Interviewer: The target is the phage gp6-like head-tail connector protein from Clostridium, possibly just one domain of it.

Target sequence: MTTTVPEGILEMIKAYLHITWEDANTELNLIDAIESSVAYLQGIAGVSAIDFEVNRLARDLLKDRCRYINSQALEVFEKNFASELMSLHIQSLVDSQPDVVEV

Starting binder sequence: SEESEEERRRRRRRLLRNRDVMANIFEKLIRDVYEGRFPSKDRRIDYEIMKSEVRKQFREYFSDEEIEEIFEEAERRYRRQ

A model of the two together, with the target as the first chain:
């Protein structure tokens, strides 16, 4: 369960959405959208934690899901990003396999 | 602590040398599609999207024919269960 959004992620999303003001309610709503989206993407990937600083596909999906929430368009997000969500799942499934060490 | 792109590519090559491992991976993917792990309304569409994305991710390692062979084996394994 995510509890606090890292400051770097919050600032990235603010920049992506062009949010420049310091309204506490706007920031709380954005934090909630980020936490919801992180949990969603971690469920798609089948992992307990995604490193959004390294995983560009997951980071881009986080940005876009937050954008769709902010634009009140969340209900079409999955349809519009079906390919990317599948790609995230595939990537994570392969990465979760035990490493095969050559002898 | 963070895996470099070079190390990630080497690890993928090691995994991909084992066709049985790859067939098992594809079988899990097929199962995830049919067991509704994606928020899709149409499992057939999700299945086709899955095959398209697998081809895109693995094209630098396998030909399209090789990927199809692995899919066929994975589908056989899934149907046996």
């Amino acid at each position: 369960m995510t509890t606090t959004v890292p400051e770097g992620i919050l600032e990235m999303i603010k920049a992506y959405l062009h949010i420049t003001w310091e309204d506490a309610n706007t920031e709380l709503n954005l934090i909630d959208a980020i936490e919801s989206s992180v949990a969603y993407l971690q469920g798609i990937a089948g992992v307990s934690a995604i490193d959004f600083e390294v995983n560009r596909l997951a980071r881009d999906l986080l940005k876009d899901r937050c954008r769709y929430i902010n634009s009140q368009a969340l209900e079409v997000f999955e349809k519009n990003f079906a390919s990317e969500l599948m790609s995230l799942h595939i990537q994570s499934l392969v990465d979760s396999q035990p490493d095969v060490v050559e002898v | 602590s963070e895996e470099s792109e070079e190390e990630r590519r080497r690890r993928r090559r090691r995994l991909l040398r084992n066709r049985d491992v790859m067939a098992n991976i594809f079988e899990k993917l097929i199962r995830d599609v049919y067991e509704g792990r994606f928020p899709s309304k149409d499992r057939r569409i999700d299945y086709e999207i899955m095959k398209s994305e697998v081809r895109k991710q693995f094209r630098e390692y396998f030909s399209d024919e090789e990927i199809e062979e692995i899919f066929e084996e994975a589908e056989r394994r899934y149907r046996r269960q």

The structures and binding outcomes discussed here are computational estimates drawn from predicted interfaces, and none has been measured. The first trial is R43I, on the binder's third helix. Arg43 has no steady contact with the target. Would you expect the mutation to help this binder engage the target?

Designer: No, predicted engagement seems unaffected, so the best design so far stays as it was. Ile43 finds no steady target contact either. Changing a side chain that sits away from the interface probably has little to act on.

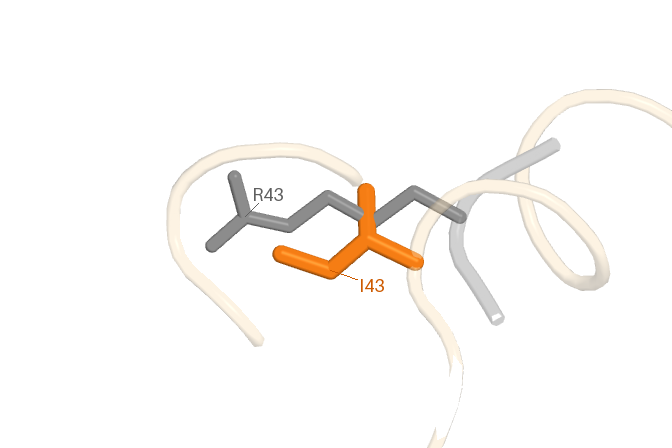
R43I in close-up, with the old side chain in gray and the new one in orange; no target residue is close enough to be drawn. Only one of the repeated predictions is pictured each time, with dashes for its possible hydrogen bonds; the text goes by what most predictions agree on, which may be fewer bonds.

Interviewer: The next trial combines R8K and L15F on helix 1, L29D on helix 2 and I49Y on helix 3. Arg8 has no steady contact. Leu15 packs against the target's Gln97 and Val100, Leu29 against its Ile90 and Leu93, and Ile49 against its Ala82 and Met86. Does the set make a better or a worse binder?

Designer: A much worse binder, by prediction, and the set is dropped. The model no longer settles on a reliable bound pose, so there are no new contacts to read. L29D may contribute, since it puts a charge where a greasy side chain met Ile90 and Leu93, but the four mutations can't be separated.

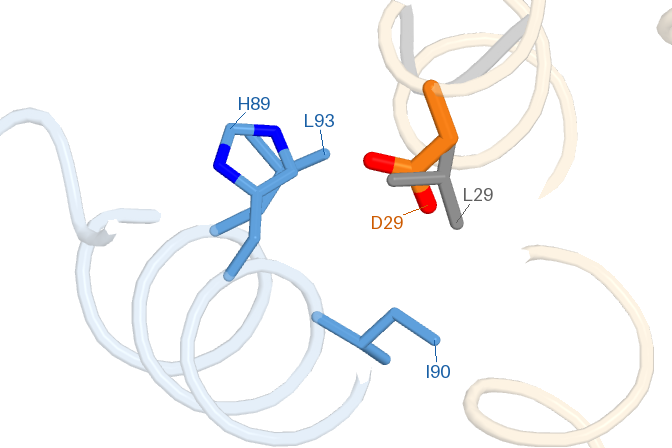
L29D laid onto the earlier design's pose, near the target's His89, Ile90 and Leu93.

Interviewer: Now R11F, R14A and R17L on helix 1, with E53F on helix 3. Arg11 forms a salt bridge with the target's Asp95 and also touches Asp99. Arg14 pairs with Asp99 and Arg17 with Glu102, while Glu53 packs on Ser83 and Met86. Gain, loss or neutral?

Designer: Loss, and a large one in the predictions. The best design so far is kept. Again no dependable pose emerges. Three positive charges facing acidic target residues vanish together, which probably hurts, though E53F could share the blame.

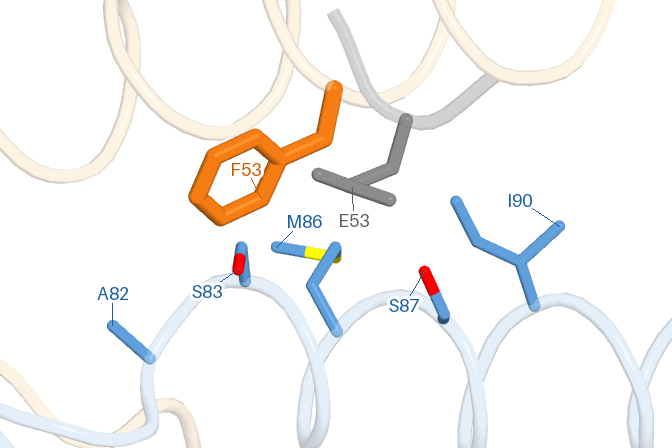
E53F in close-up, near the target's Ala82, Ser83, Met86, Ser87 and Ile90.

Interviewer: This trial is R11K on helix 1, V33H on helix 2, and I49V and M50E on helix 3. Arg11 has its salt bridge to the target's Asp95, Val33 only grazes Met86, Ile49 packs on Ala82 and Met86, and Met50 also packs on Met86. What does the set do to the interaction?

Designer: It is predicted to loosen it, so none of the four is carried forward. Lys11 still touches Asp99 and hydrogen-bonds to the backbone of the target's Gln97, but the salt bridge to Asp95 is gone. Val49 and His33 hold no steady contact, while Glu50 still packs on Met86. The lost charge pairing and thinner greasy packing may both matter.

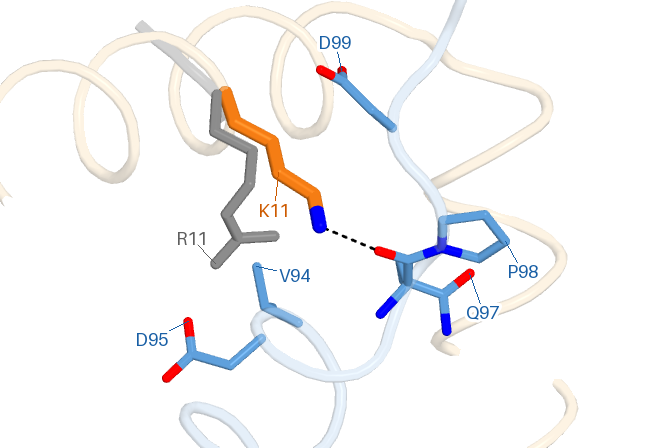
R11K in close-up, near the target's Val94, Asp95, Gln97, Pro98 and Asp99.

Interviewer: A single mutation next: F38L, in the loop between the binder's second and third helices. Phe38 packs on the target's Ile44, Met86 and His89. Would you expect F38L to help?

Designer: No, it looks neutral in the predictions, and Phe38 stays. Leu38 keeps Met86 and His89 but gives up Ile44, which the neighbouring Pro39 picks up. One greasy side chain replaces another, so a similar result is plausible.

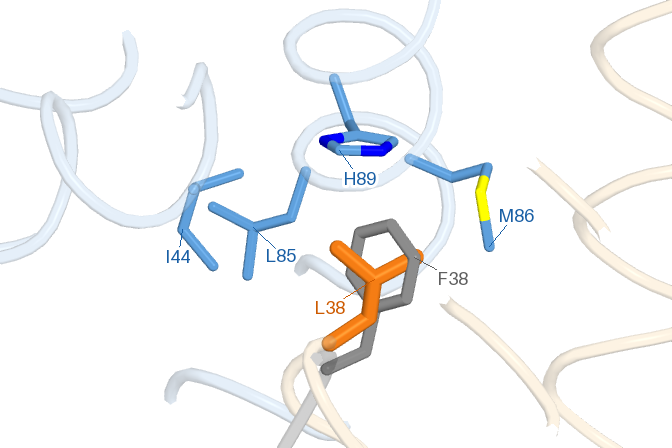
F38L in close-up, near the target's Ile44, Leu85, Met86 and His89.

Interviewer: Then L15K on helix 1, I25F and D32E on helix 2, and E53K on helix 3. Leu15 packs on the target's Gln97 and Val100, and Ile25 on Leu93, Val94 and Gln97. Asp32 hydrogen-bonds to His89, and Glu53 packs on Ser83 and Met86. Better or worse binder?

Designer: Far worse, as modelled, so the best design so far is unchanged. The predicted pose is too uncertain to interpret. L15K swaps a greasy contact for a charged one, a possible contributor, but nothing here isolates it.

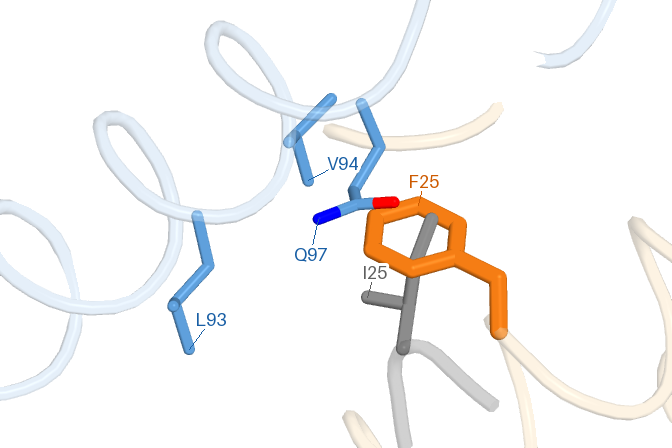
I25F in close-up, near the target's Leu93, Val94 and Gln97.

Interviewer: R12W stands alone, on helix 1. Arg12 packs on the target's Val94 and forms a salt bridge with Asp95. Gain, loss or neutral?

Designer: A predicted gain, and Trp12 joins the best design so far. It packs on Gln91 and Val94 and keeps a hydrogen bond to Asp95. The salt bridge goes, but the large aromatic side chain probably repays that with broader contact. As the only mutation, it can take the credit.

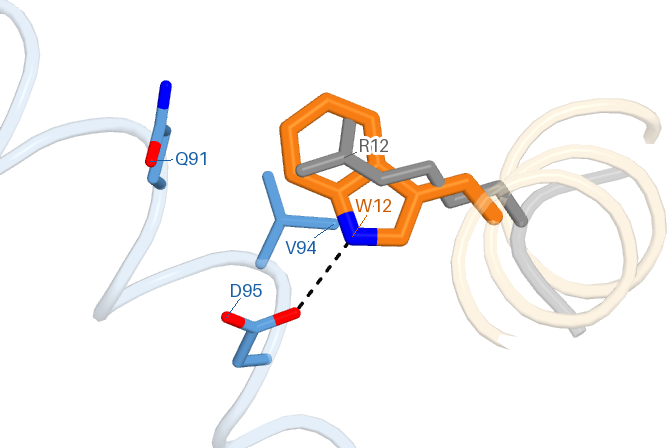
R12W in close-up, near the target's Gln91, Val94 and Asp95.

Interviewer: With Trp12 in place, the next trial is L16F, also on helix 1. Leu16 only brushes the target's Val94. What does the mutation do to the interaction?

Designer: Nothing notable, by prediction; Leu16 is retained. Phe16 does pack on Val94, but the binder's Ile25 loses its own contact there. The bigger side chain seems to trade one contact for another.

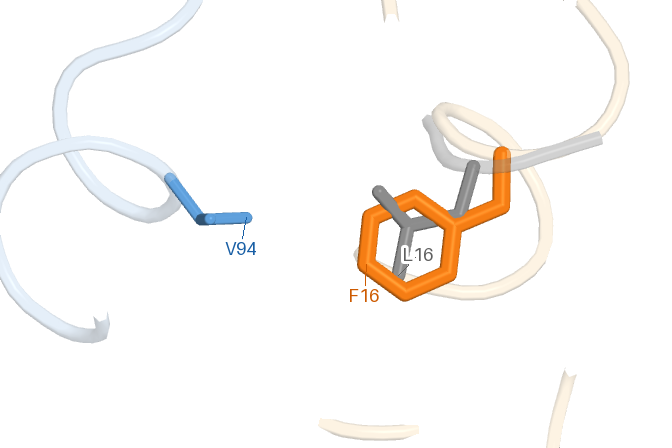
L16F in close-up, near the target's Val94.

Interviewer: Now R11S and W12V on helix 1, I25K on helix 2 and F38L in the loop. Arg11 pairs with the target's Asp95, and Trp12 packs on Gln91 and Val94. Ile25 packs on Leu93, Val94 and Gln97, and Phe38 on Met86 and His89. Would you expect this to help?

Designer: No, it should hinder engagement badly, according to the predictions, and all four are discarded. The pose shifts. Ser11 and Val12 hold no steady contact, Lys25 reaches only Pro98, and Leu38 keeps its old partners. Losing both charge pairing and greasy contact is a likely cause, with no single culprit identified.

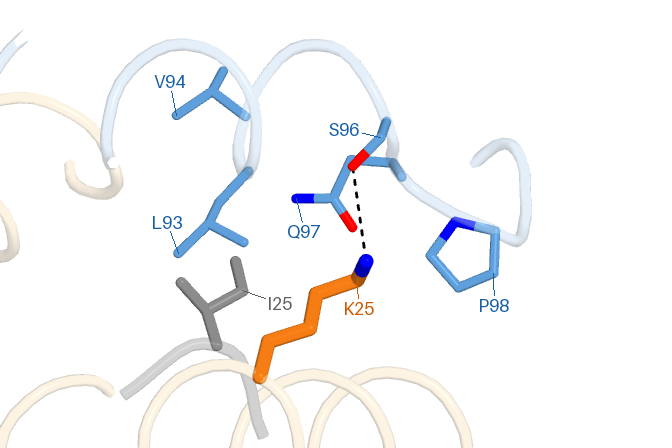
I25K in close-up, near the target's Leu93, Val94, Ser96, Gln97 and Pro98.

Interviewer: Next is K41L, in the same loop. Lys41 has no steady target contact. A better binder or a worse one?

Designer: Neither; it is predicted to stay comparable, and Lys41 remains. Leu41 touches nothing steadily, although Phe38 regains the target's Ile44. That extra contact doesn't visibly change the outcome.

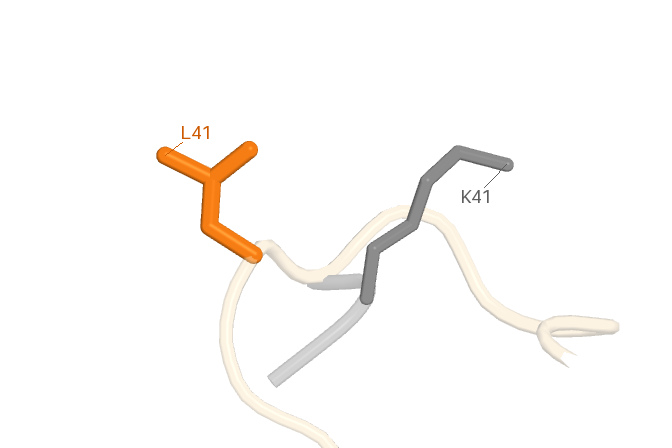
K41L in close-up, with no target residue close enough to be drawn.

Interviewer: Another loop mutation, R37L. Arg37 makes no steady contact with the target. Gain, loss or neutral?

Designer: Neutral in the predictions, so Arg37 stays. Leu37 now packs on the target's His89, but one added greasy contact appears too little to shift the result.

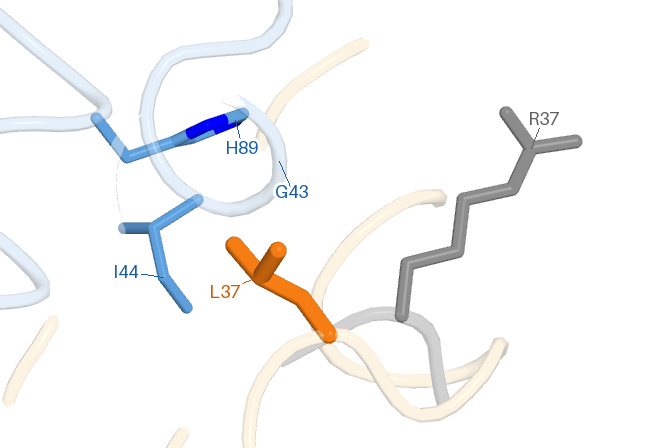
R37L in close-up, near the target's Gly43, Ile44 and His89.

Interviewer: This trial pairs D32S on helix 2 with S52R and Q57L on helix 3. Asp32 hydrogen-bonds to the target's His89, Ser52 touches nothing steadily, and Gln57 hydrogen-bonds to Ser87. What happens to the interaction?

Designer: It is predicted to tighten, and all three mutations enter the best design so far. Ser32 keeps the hydrogen bond to His89, Arg52 gains one to Ser83, and Leu57 packs on Ile90 and Gln91. Leu57 probably suits its greasy neighbour Ile90, but the gain belongs to the trio.

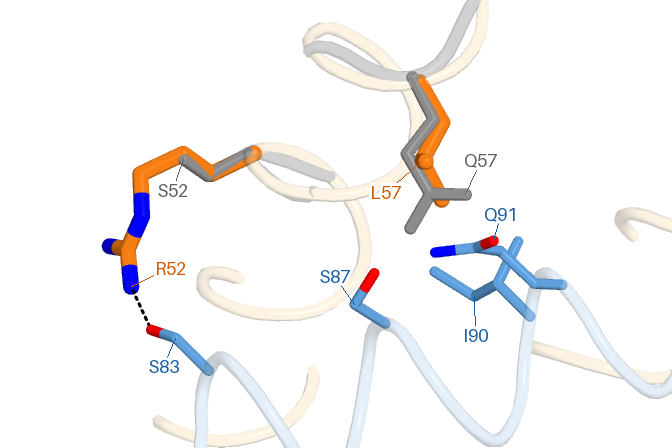
Q57L and S52R in close-up, near the target's Ser83, Ser87, Ile90 and Gln91.

Interviewer: On that new background come R8K and R11K on helix 1, with M50F and L57W on helix 3. Arg8 and Arg11 both form salt bridges with the target's Asp95. Met50 packs on Met86, and Leu57 on Ile90 and Gln91. Would you expect the set to help?

Designer: No, a large predicted loss, and it is not adopted. Lys8 makes no steady contact and Lys11 barely reaches Val94, so both salt bridges to Asp95 disappear. Phe50 and Trp57 keep the old packing, and Trp57 adds a hydrogen bond to Ser87. The lost charge pairing is the likelier problem, though not an isolated one.

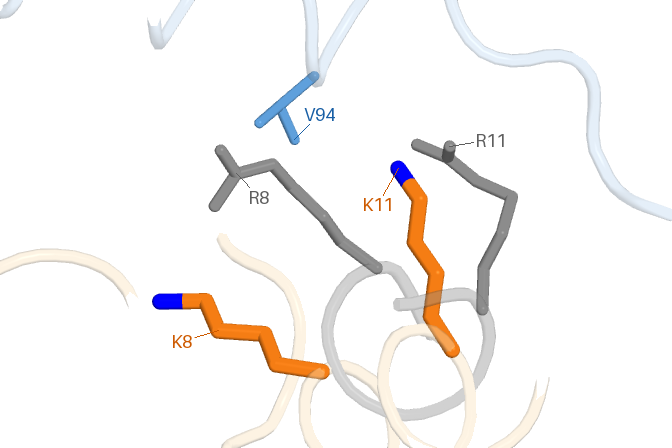
R11K and R8K, with the old binder laid onto the new pose, near the target's Val94.

Interviewer: Then R11M and L15V on helix 1, F38V in the loop and E53L on helix 3. Arg11 pairs with the target's Asp95, Leu15 packs on Gln97 and Val100, Phe38 on Met86 and His89, and Glu53 on Ser83 and Met86. Better or worse?

Designer: Much worse, by prediction; the best design so far holds. No trustworthy pose remains to describe. R11M removes a charge that faces Asp95, which may contribute alongside the others.

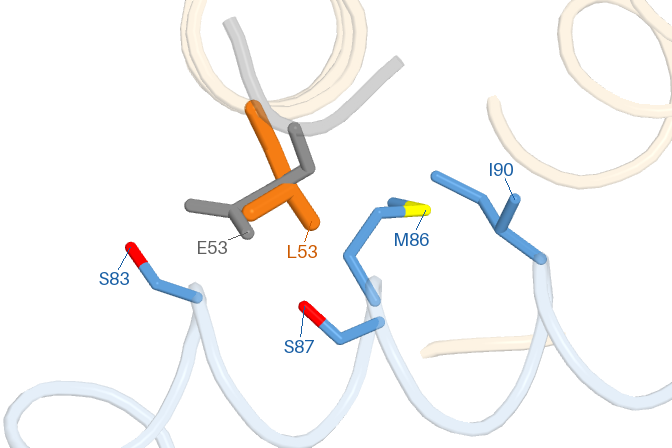
E53L in close-up, near the target's Ser83, Met86, Ser87 and Ile90.

Interviewer: Next, W12Q on helix 1, I25S and L29H on helix 2, and E53K on helix 3. Trp12 packs on the target's Gln91 and Val94, Ile25 on Leu93, Val94 and Gln97, Leu29 on Ile90 and Leu93, and Glu53 on Ser83 and Met86. Your label?

Designer: Loss, again a large one in the model, and nothing is carried forward. The bound arrangement can't be predicted with confidence. Three greasy or aromatic side chains become more polar against a largely greasy patch, a plausible reason for the set as a whole.

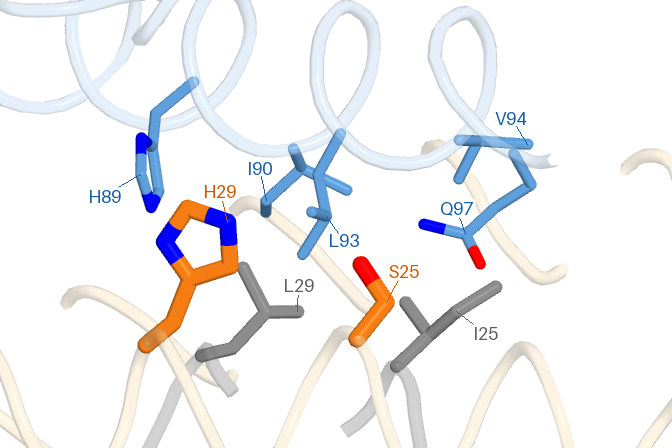
L29H and I25S laid onto the earlier design's pose, near the target's His89, Ile90, Leu93, Val94 and Gln97.

Interviewer: Now L15V on helix 1, N24Q on helix 2, and I49Y and M50I on helix 3. Leu15 packs on the target's Gln97 and Val100, Asn24 only grazes Gln97, Ile49 packs on Ala82 and Met86, and Met50 on Met86. What does this do to the interaction?

Designer: It is predicted to loosen it severely, so the set is rejected. Val15 loses Val100, Tyr49 loses Ala82, and Ile50 and Gln24 touch nothing steadily. Arg17 does gain a salt bridge with Glu102. Poorer greasy packing may outweigh that, even though most of these replacements are themselves greasy.

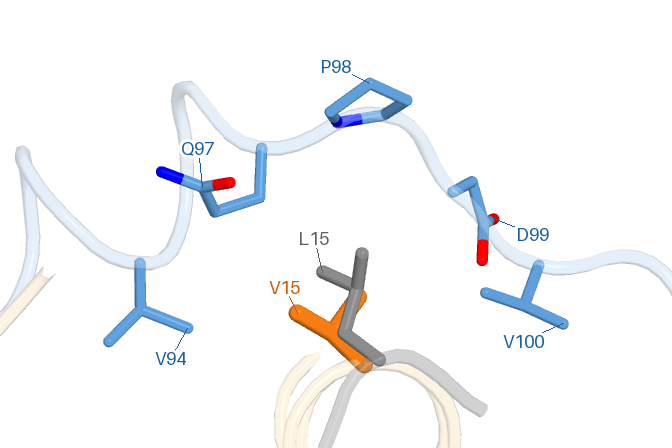
L15V in close-up, near the target's Val94, Gln97, Pro98, Asp99 and Val100.

Interviewer: This one joins I25V on helix 2 to R37L and F38L in the loop. Ile25 packs on the target's Leu93, Val94 and Gln97, Arg37 has no steady contact, and Phe38 packs on Met86 and His89. Would you expect it to help?

Designer: No, predicted engagement is about the same, and the three are left out. Val25 keeps Leu93 and Gln97 but loses Val94. Leu37 takes up Ile44, Met86 and His89, while Leu38 moves to Ala82 and Leu85. The smaller Val25 may offset some of the loop's new packing.

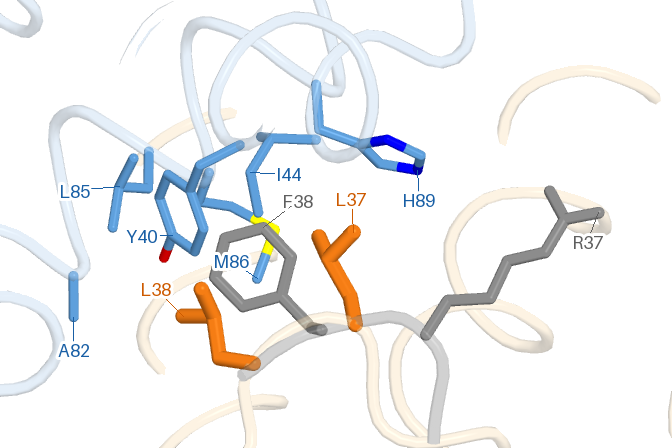
F38L and R37L in close-up, near the target's Tyr40, Ile44, Ala82, Leu85, Met86 and His89.

Interviewer: R37L returns alone, now with Ser32, Arg52 and Leu57 present. Arg37 still has no steady target contact. A better or a worse binder?

Designer: Neither; it stays comparable in the predictions, and Arg37 is kept. Leu37 packs on the target's His89, as it did on the earlier background, and that single contact again seems insufficient.

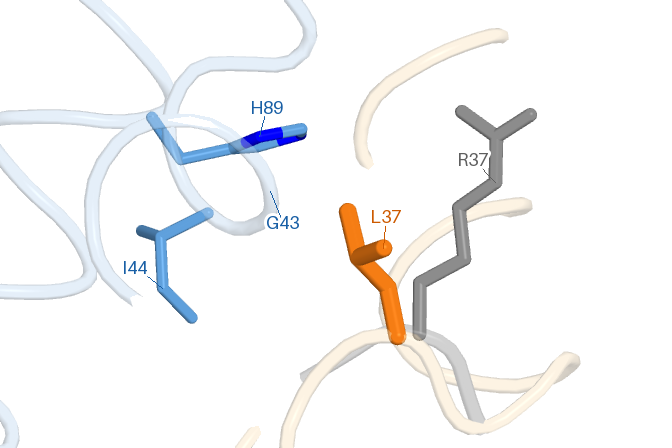
R37L in close-up on the newer background, near the target's Gly43, Ile44 and His89.

Interviewer: The next trial has R37L, F38L and P39G in the loop, plus I45E on helix 3. Arg37 and Ile45 have no steady contact, Phe38 packs on the target's Met86 and His89, and Pro39 packs on Glu78. Gain, loss or neutral?

Designer: A predicted gain, and all four are carried forward. Leu37 packs on Ile44, Met86 and His89, and Leu38 on Ala82 and Leu85. Gly39 scarcely meets Glu78, Glu45 touches nothing steadily, and Arg17 gains a salt bridge with Glu102. The same leucine pair was neutral alongside I25V, so it can't be given the credit alone; the contacts don't settle what makes the difference.

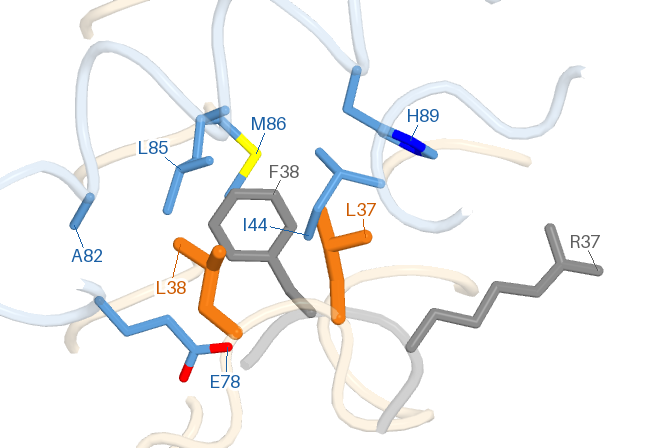
F38L and R37L in close-up, near the target's Ile44, Glu78, Ala82, Leu85, Met86 and His89.

Interviewer: That was the last trial. Which design finishes as the overall best?

Designer: The one just described, carrying R12W, D32S, S52R, Q57L, R37L, F38L, P39G and I45E. It is predicted to be far better than the start.

Final binder sequence: SEESEEERRRRWRRLLRNRDVMANIFEKLIRSVYEGLLGSKDRREDYEIMKREVRKLFREYFSDEEIEEIFEEAERRYRRQ

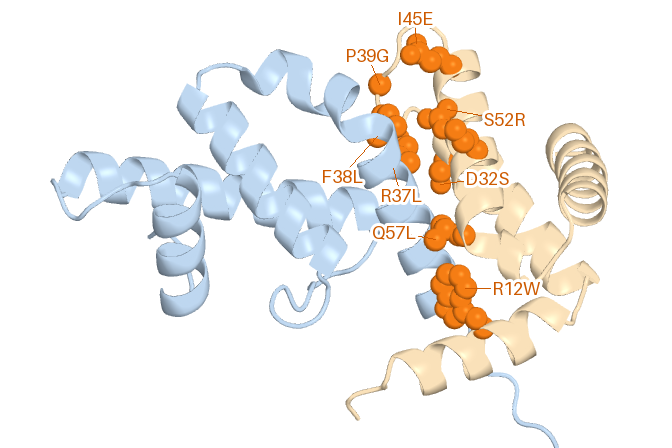
The whole final complex, with the target in pale blue, the binder in pale orange and the side chains that differ from the start as orange spheres.

Interviewer: So what does this target want from a binder?

Designer: The predictions favor two kinds of contact. On helix 1, arginines at positions 8, 11, 14 and 17 face the target's acidic Asp95, Asp99 and Glu102. Every set that replaces Arg11 is predicted to lose, even with lysine, though always in company. Position 12 favors tryptophan, the clearest lesson because R12W was tested alone.

The rest is mostly greasy. Leu15, Ile25, Leu29, Ile49 and Met50 cover a surface that includes Leu93, Ile90 and Met86. Polar or charged replacements there appear only in losing sets, and changes of greasy shape at 15, 49 and 50 do too. Valine at 25 sits in a neutral set. Leucine at 57 belongs to a winning trio, as do Ser32 and Arg52, which hydrogen-bond to His89 and Ser83. Glu53 is best left alone, since every set that changes it loses.

In the loop, leucines at 37 and 38 are tolerated and gain contacts together, but their benefit seems to depend on what accompanies them. The things to avoid are giving up the arginines, putting charge into the greasy patch, and expecting much from positions that don't touch the target, such as 41 and 43.